Design review of a nanobody against a DUF1579 domain-containing protein

The target was a DUF1579 domain-containing protein from Vulcanimicrobiota bacterium, possibly one domain of it.

Target sequence: MLASLALVAAVAAPAKSSNAFLHDFAGSWRCSAKGEAPSLWRIGRVRGSRWVRVDWGIRPDGIPSGSAFVGYIPARGIWLYRDFHGGGSYANMHGTRASDGTWTWSGPFYPYAASRGSAPLAGRITWKRSDARHVLRTFASYDRGTLVPHGGDTCTAQ

Starting nanobody, numbered sequentially along the chain: QVQLVETGGGLVQAGGSLRLSCAASGRPISDLRMAWFRQAPGTEREFVALISRAGTTDYADSVKGRFVISRDNDKNMAYLQMNSLKSEDTAIYYCGANRYYSGGIYGTSFGYQYWGQGTQVTVSS

Predicted starting complex, target first:
């Protein structure tokens, strides 16, 4: 006689949809970092797609300094972030959203204009909607197991 | 596109001073964030100083208070004034530049698109 398994179907965690990233970051932002002029950013869903496009560092002529695509991959339970810089470097990141709203991205940065000793950087990036008007981002890398900060920026809702 | 040429390196006694210059061509440096990096044998290229298009500066902790970065947009030049030099400042010094917003990675070599060939600075004790 099999004991009745009244396993309520495991409560499905809410699907990690593209809505979570859009909810936190969709819109237009004015962003600045130390050493950089302020720039415009635009974040929105690619029309007819599951992907979110991030155009960052938009200059007055409307040309972004780089672009990224972000999407949730249900089969793997992770978010993908693929970033392409105008100077030819790029990043292949994956990430998660914590319950406090902090997004953590990890993965390699690849240089374009390599110098001697320019191996891919083991990057770690955080994004957080810190309040209704602000997004904070930090950048770091791993060097022999130690997290080394490299800077960040602050964005204000436009 | 942009060519950078460093000059002003050489041999200097500890406690001395040296001024490095970075001549840019192909684009006005008023469009560029400029930086200095250095590399000692057996190490990775490390950040020294930057100056933004707007003139905002930042320095590595190891050089803060001793080194001063500046720019002269009319002459298309960037400079690194190095004072109170120590033996651990011995390295090849590289000028770097970038015309794009780097996404906040300006403290790494990945934040710079253009590089010079470097100039040797040797500090004798």
């Amino acid at each position: 006689m099999l004991a009745s398994l009244a396993l309520v179907a495991a409560v499905a965690a809410p699907a990690k949809s593209s809505n979570a990233f859009l909810h936190d970051f969709a819109g237009s932002w004015r962003c600045s970092a130390k050493g950089e002029a302020p720039s415009l950013w635009r974040i929105g869903r690619v029309r007819g797609s599951r992907w979110v496009r991030v155009d960052w560092g938009i200059r007055p002529d409307g040309i972004p300094s780089g672009s990224a695509f972000v999407g949730y991959i249900p089969a793997r339970g992770i978010w993908l972030y693929r970033d392409f810089h105008g100077g030819g470097s790029y990043a292949n990141m994956h990430g998660t959203r914590a319950s406090d709203g902090t997004w953590t991205w990890s993965g390699p940065f690849y240089p374009y204009a390599a110098s001697r000793g320019s191996a891919p950087l083991a990057g770690r990036i955080t994004w957080k909607r810190s309040d209704a008007r602000h997004v904070l981002r930090t950048f770091a890398s791993y060097d022999r197991g130690t997290l080394v900060p490299h800077g960040g920026d602050t964005c204000t809702a436009q | 596109q942009v060519q950078l040429v460093e000059t002003g390196g050489g041999l200097v006694q500890a406690g001395g001073s040296l001024r490095l210059s970075c001549a840019a061509s192909g684009r006005p440096i008023s469009d560029l964030r400029m930086a200095w990096f250095r590399q000692a044998p057996g190490t990775e290229r490390e950040f020294v100083a930057l100056i933004s298009r707007a003139g905002t500066t930042d320095y590595a902790d190891s050089v803060k208070g001793r080194f001063v970065i500046s720019r002269d947009n009319d002459k298309n030049m960037a400079y690194l004034q190095m004072n109170s030099l120590k033996s651990e400042d011995t390295a090849i010094y590289y000028c770097g530049a970038n015309r794009y917003y780097s996404g906040g990675i300006y403290g790494t070599s990945f934040g710079y698109q253009y590089w010079g060939q470097g100039t040797q600075v040797t500090v004798s004790s």

All structures, and all verdicts on whether binding rose, fell or held, were computed rather than measured.

Mutant 1. With D58F, G103Y and G107D in the binder, predicted binding went up. In CDR3, G103 had only skirted the target, whereas Y103 lay against target W41 and W56, hydrogen-bonded to D83 and paired its backbone with G152. In CDR2, F58 traded a salt bridge with target K34 for packing against K34 and G35. D107 made little contact. Filling an aromatic pocket from position 103 was the likeliest benefit, though no replacement was tested alone. All three were carried forward as the running best.

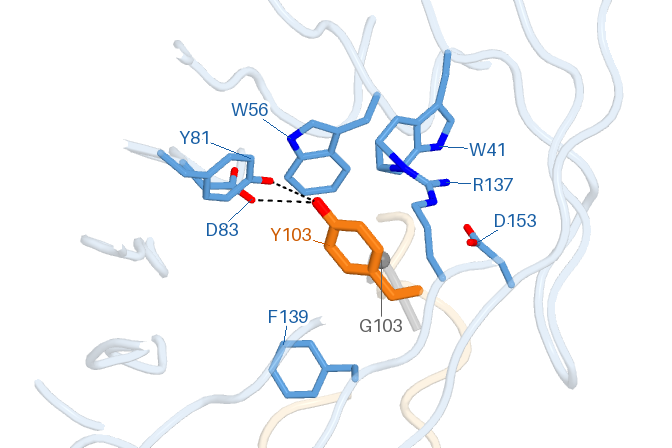
G103Y near target W41, W56 and D83, with the old side chain gray, the new one orange and target residues blue. The close-ups each come from a single predicted structure, whose polar contacts are dashed; the description keeps to bonds found in a majority of the models.

Mutant 2. It would seem that S52G and F110Y left predicted affinity far higher. CDR2 position 52 only grazed target G35 before and after. In CDR3, Y110 kept the phenylalanine's contacts with target P111 and L121 and also reached F109. Binder R33 settled against target G35 and E36 and hydrogen-bonded to the K34 backbone, while binder S102 lost its bonds to E36. A closer fit in both regions may have helped, but the credit could not be divided. Both replacements joined the running best.

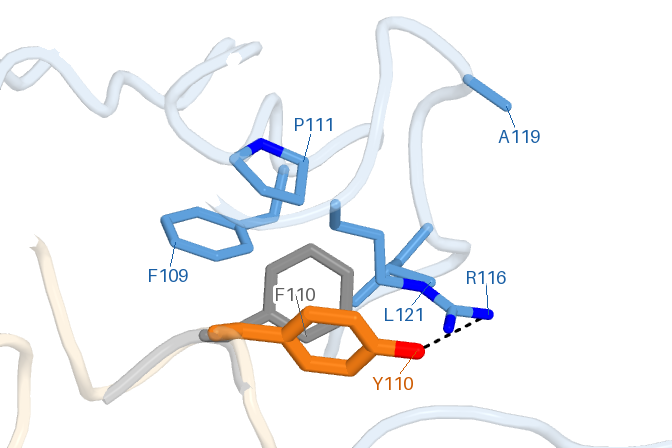
F110Y beside target F109, P111 and L121.

Mutant 3. When R33K and G104A were introduced, modelled binding weakened sharply. In CDR1, K33 kept the salt bridge to target E36 but lost arginine's hydrogen bond to the K34 backbone, perhaps because lysine offers fewer donors. A104 gained contact with target F139 and G152, yet binder N98 lost its bond to E36 and Y101 lost packing against A33 and S65. The added methyl may have nudged CDR3 out of place. Neither replacement was kept.

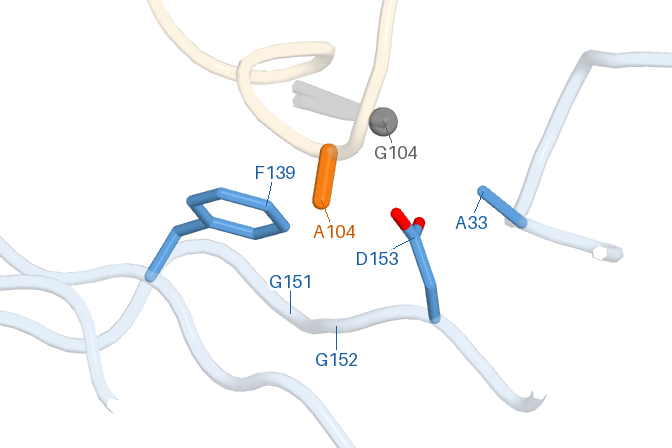
G104A among target A33, F139 and G152.

Mutant 4. Under Y110F and Y112R, the predicted interaction was strongly disfavoured. Binder Y110 had covered target F109, P111 and L121, while Y112 had no lasting contact. The mutant could not be placed reliably, so contacts offered no explanation. Phenylalanine had been tolerated at 110 earlier, which suggested that Y112 might support the loop from within the binder.

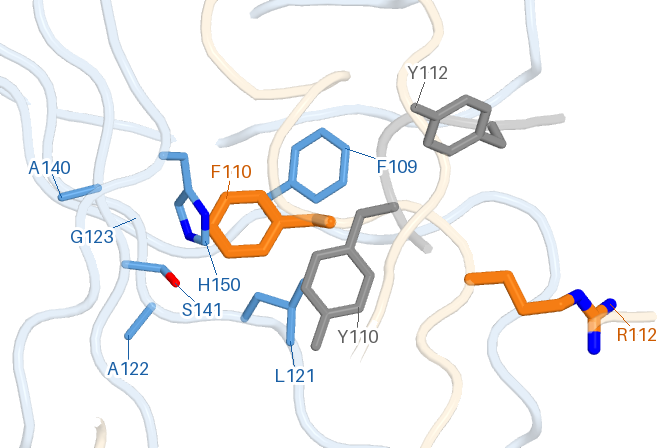
Y110F and Y112R with target F109, L121 and H150.

Mutant 5. In terms of predicted binding, R53Y, G104Y and T108N were a large step backward from the running best. They removed binder R53's salt bridge with target E36, changed the threonine resting against H150, and put a ring where glycine had lain near target residues 150 to 153. No dependable complex emerged, leaving the cause open.

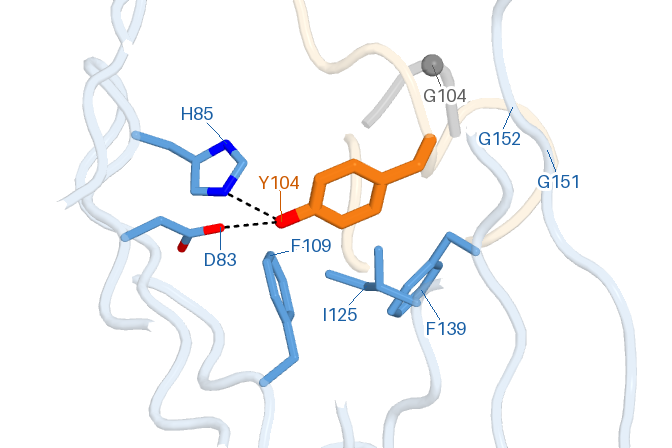
G104Y near target H85, F109 and F139.

Mutant 6. With R33K, N98A and R99Y tried together, binding dropped steeply, per the model. K33 still touched target E36 but lost the salt bridge, and A98 could not replace asparagine's hydrogen bond to it. The binder shifted, and its R53 also lost the salt bridge to E36. Y99 removed a positive charge near target R59, but any relief was apparently outweighed by the loss of polar partners for E36.

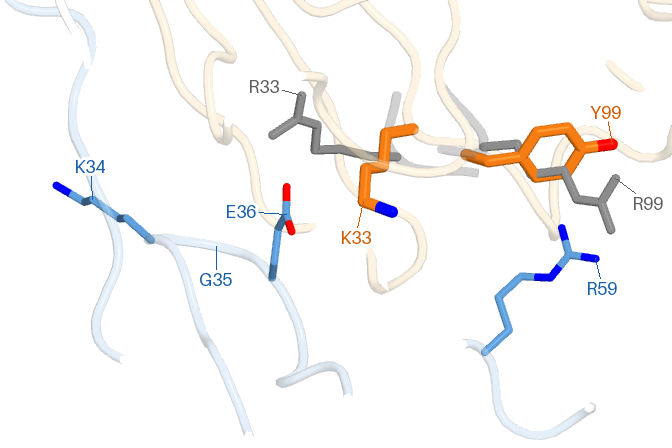
R33K and R99Y with target K34, E36 and R59.

Mutant 7. With F58Y and Y103L, predicted binding went down. Y58 met target K34 just as phenylalanine had. In the running best, Y103 touched target W56, D83, H85, F109, I125, R137 and F139, and hydrogen-bonded to D83, H85 and the G152 backbone. L103 reached only W41, W56 and H85, and binder S102 lost its hold on H85. Leucine probably suited the pocket's hydrophobic walls but lacked the length and hydroxyl to engage its polar residues. The running best stood.

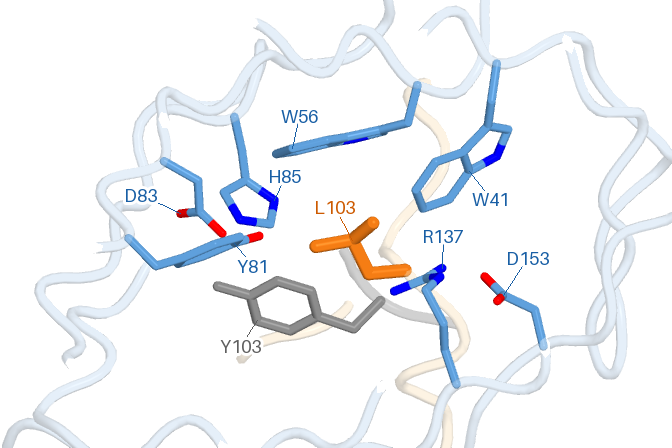
Y103L among target W41, W56, D83 and H85.

Mutant 8. It appeared that Y101N and Y110W left computed affinity much lower. Binder Y101 had spanned target A33, E36, W56, G57 and S65, bonding to D153 and, through its backbone, to W56 and S65. The shorter N101 merely brushed E36 and W56. W110 retained target F109 and L121 but lost P111, and the binder moved. Loss of the anchoring ring at 101 seemed the larger problem.

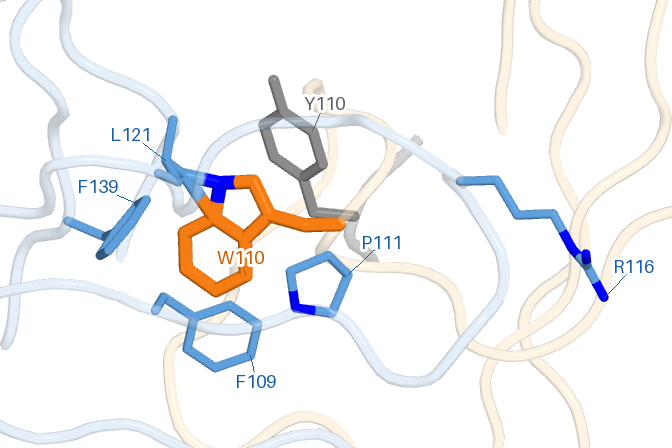
Y110W beside target F109, P111 and L121.

Mutant 9. Once Y100V and G104L were introduced, predicted binding weakened greatly. Binder Y100 had rested against target R59, S65 and G86. Valine offered less surface there, and leucine added bulk near the target strand carrying G152. Either could have hurt, but the mutant's placement was too uncertain to tell.

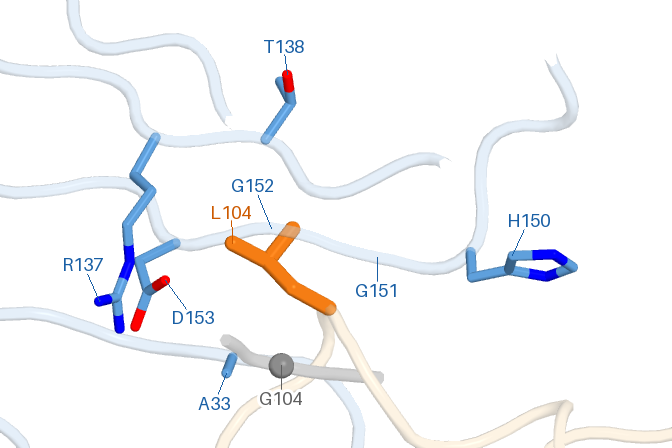
G104L laid onto the earlier design's pose, near target R137, G152 and D153.

Mutant 10. Under R99S, Y106T and Y110G, the modelled interaction was heavily disfavoured. Binder Y106 had lain against target K34 and H150, pairing its backbone with H150, and Y110 had covered the patch around L121. No trustworthy pose was found. Losing both rings plausibly cost more than removing binder R99's charge near target R59 could repay.

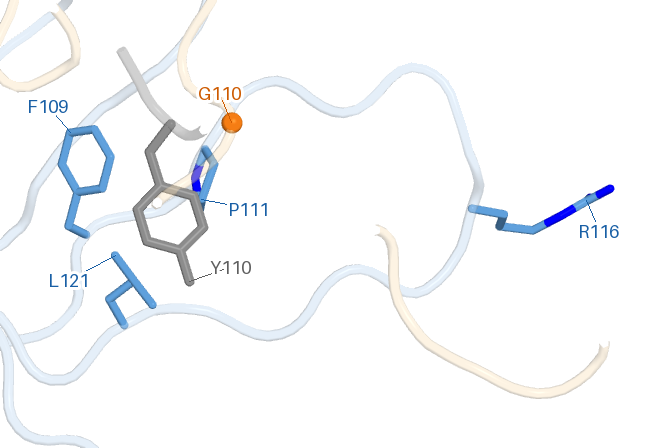
Y110G with target F109, P111 and L121.

Mutant 11. For predicted binding, Y103L, I105L and Y110W were a long step back from the running best. L103 touched only target W41, and L105 kept F139 but lost H150. W110 left F109 and spread over P111, A119, P120 and L121. The binder shifted, and its R33 and N98 lost hydrogen bonds to the target's K34 to E36 loop. Tryptophan's extra surface evidently did not offset these losses.

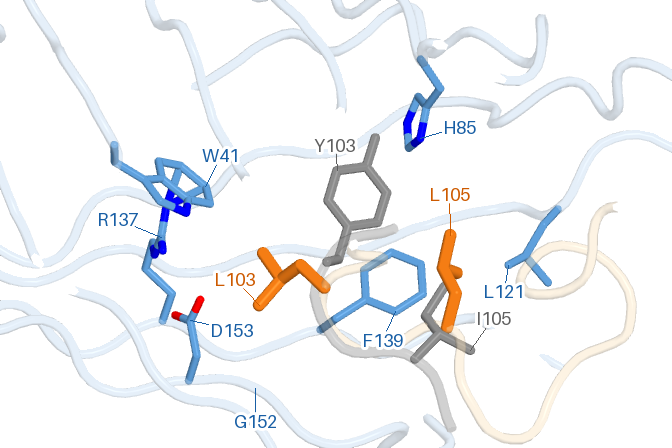
Y103L and I105L near target W41, H85 and F139.

Mutant 12. Y101R and Y106D were tried, and binding fell far, per the model. R101 formed salt bridges with target E36 and D153 but gave up tyrosine's contacts with W56, G57 and S65. D106 lost both K34 and H150, and the binder changed position. Matching the target's charges seemed a poor substitute for the two rings.

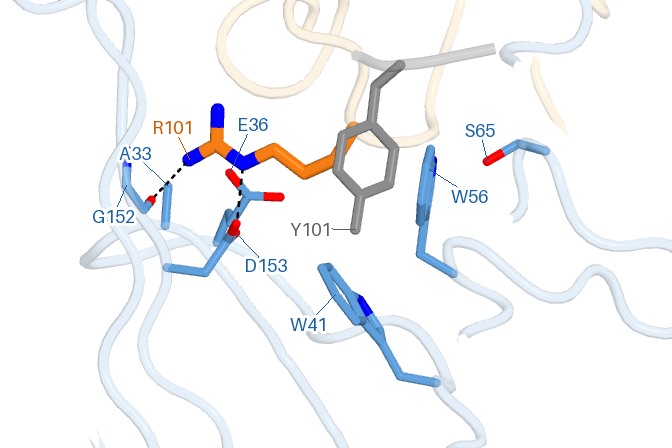
Y101R among target E36, W56 and D153.

Mutant 13. With R33T, R99K and G104S, expected binding went down by a wide margin. Threonine could not supply binder R33's salt bridge to target E36, lysine kept a positive charge at the position near target R59, and serine added a side chain at 104. With no credible placement of the mutant, these remained only possible causes.

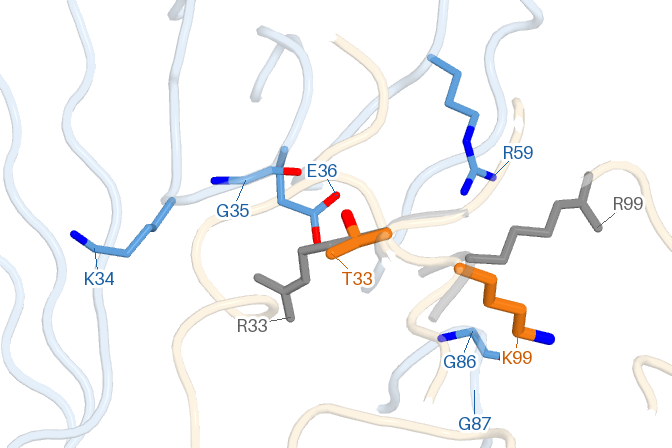
R33T and R99K laid onto the earlier design's pose, near target E36 and R59.

Mutant 14. Y100A and Y103V seemed to leave predicted affinity far lower. A100 made no stable contact, and V103 touched target W41 and W56 without tyrosine's hydrogen bonds to D83 and H85. The binder shifted, gaining contacts at target F109, H150 and A119 while its R33 and N98 lost bonds. The small side chains probably left CDR3 poorly anchored.

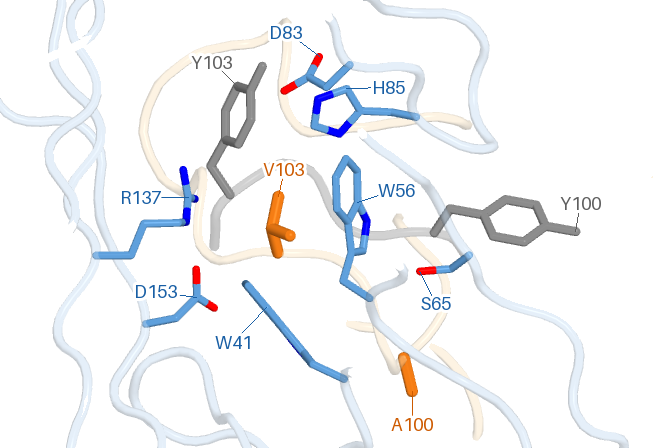
Y103V and Y100A with target W41, W56, S65 and D83.

Mutant 15. When Y100N, Y103L and Y110F were introduced, computed binding weakened markedly. N100 retained only target S65, and L103 only H85. F110 kept the tyrosine's hydrophobic partners and added P120, so the damage more likely came from positions 100 and 103. The binder moved, and its Y101 lost a backbone bond to target W56.

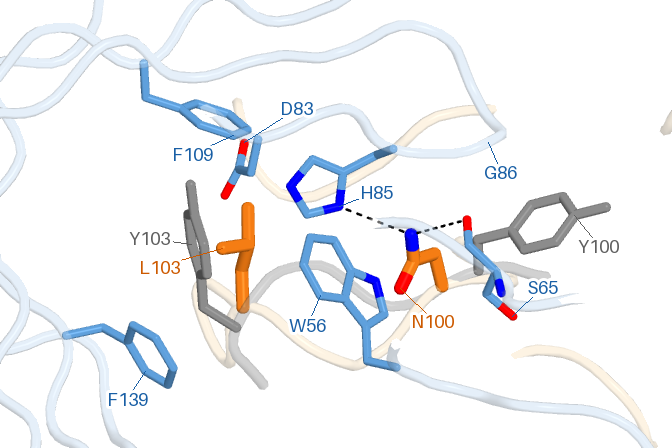
Y103L and Y100N near target S65, D83 and H85.

Mutant 16. Under Y110Q and Y112T, the predicted interaction was strongly disfavoured. Polar glutamine was presumably a poor match for target F109, P111 and L121, and threonine removed a ring that might have braced CDR3. The complex could not be modelled with confidence, so neither idea was confirmed.

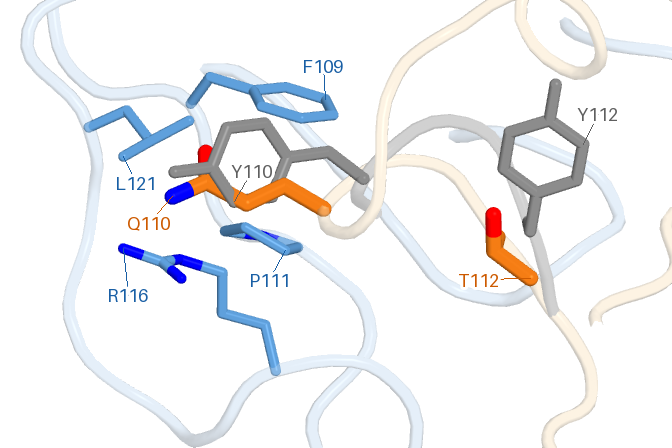
Y110Q and Y112T laid onto the earlier design's pose, with target F109, P111 and L121.

Mutant 17. In modelled binding, R53E, F58W and Y100L were a major step backward from the running best. E53 lost arginine's salt bridge and carried the same charge as target E36. W58 still met K34, with no new partner. L100 lost R59 and G86 and only skimmed E36 and S65. Charge reversal and poorer packing probably both contributed.

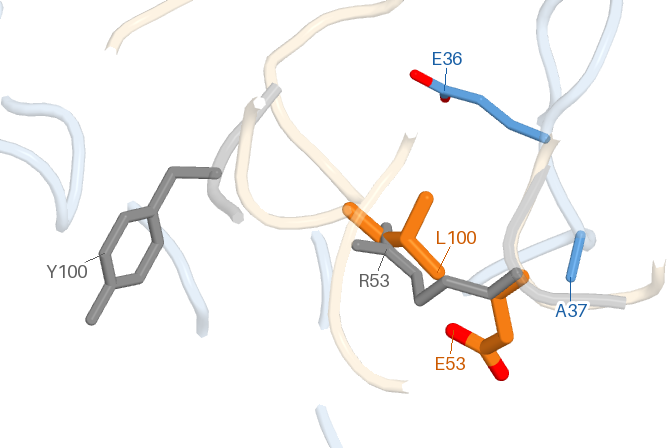
Y100L and R53E near target E36 and A37, with the old binder laid onto the new pose.

Mutant 18. With Y101R and G104F tried, binding dropped sharply, per the model. R101 formed a salt bridge with target E36 and reached A37 and S39, but lost the D153 bond and most of tyrosine's packing. F104 found room against target F109 and F139, while binder N98 and S102 lost their bonds to E36 and H85. The new contacts apparently did not make up for those displaced.

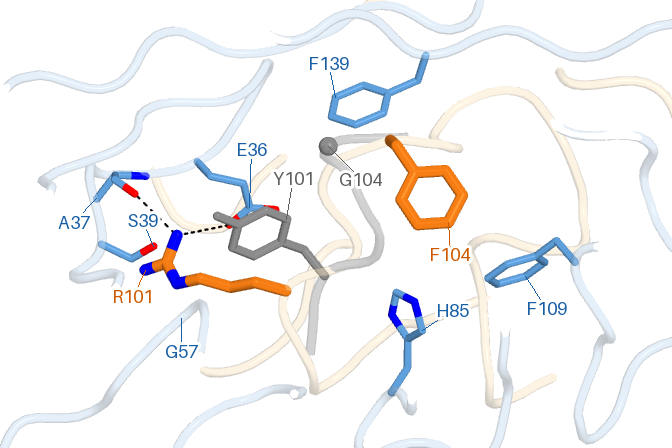
Y101R and G104F with target E36, S39, F109 and F139.

The best design overall was mutant 2, carrying S52G, D58F, G103Y, G107D and F110Y. It was predicted to bind far better than the start, with moderate confidence in its interface.

Final sequence: QVQLVETGGGLVQAGGSLRLSCAASGRPISDLRMAWFRQAPGTEREFVALIGRAGTTFYADSVKGRFVISRDNDKNMAYLQMNSLKSEDTAIYYCGANRYYSYGIYDTSYGYQYWGQGTQVTVSS

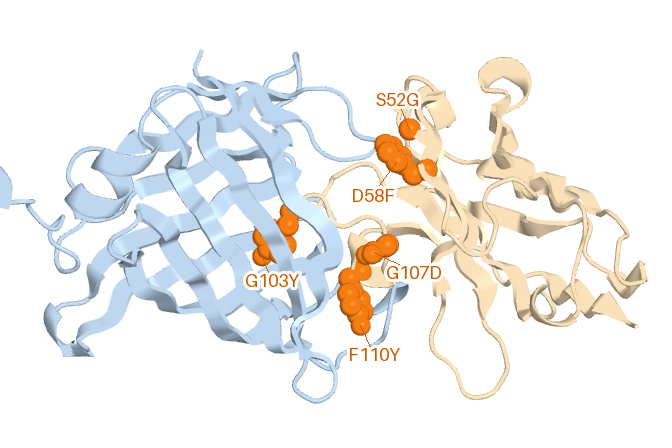
The final complex, with the target pale blue, the binder pale orange and side chains that differ from the start as orange spheres.

The predictions favoured a tyrosine-rich CDR3. Binder Y103 filled the pocket by target W56 and F139 while bonding to D83 and H85, and Y101 linked W56, S65 and D153. Binder Y100 covered target R59, S65 and G86, Y106 lay against K34 and H150, and Y110 covered F109, P111 and L121. Target E36 was best served by positive charges and hydrogen-bond donors, supplied by binder R33, R53 and N98.

The predictions argued against smaller or charged substitutes for those tyrosines, tryptophan at 110, and shortening or reversing the charged side chains around target E36. They also favoured keeping binder G104 and Y112, since every mutant that changed either fared much worse. Because replacements always came in groups, each of these preferences remained an inference.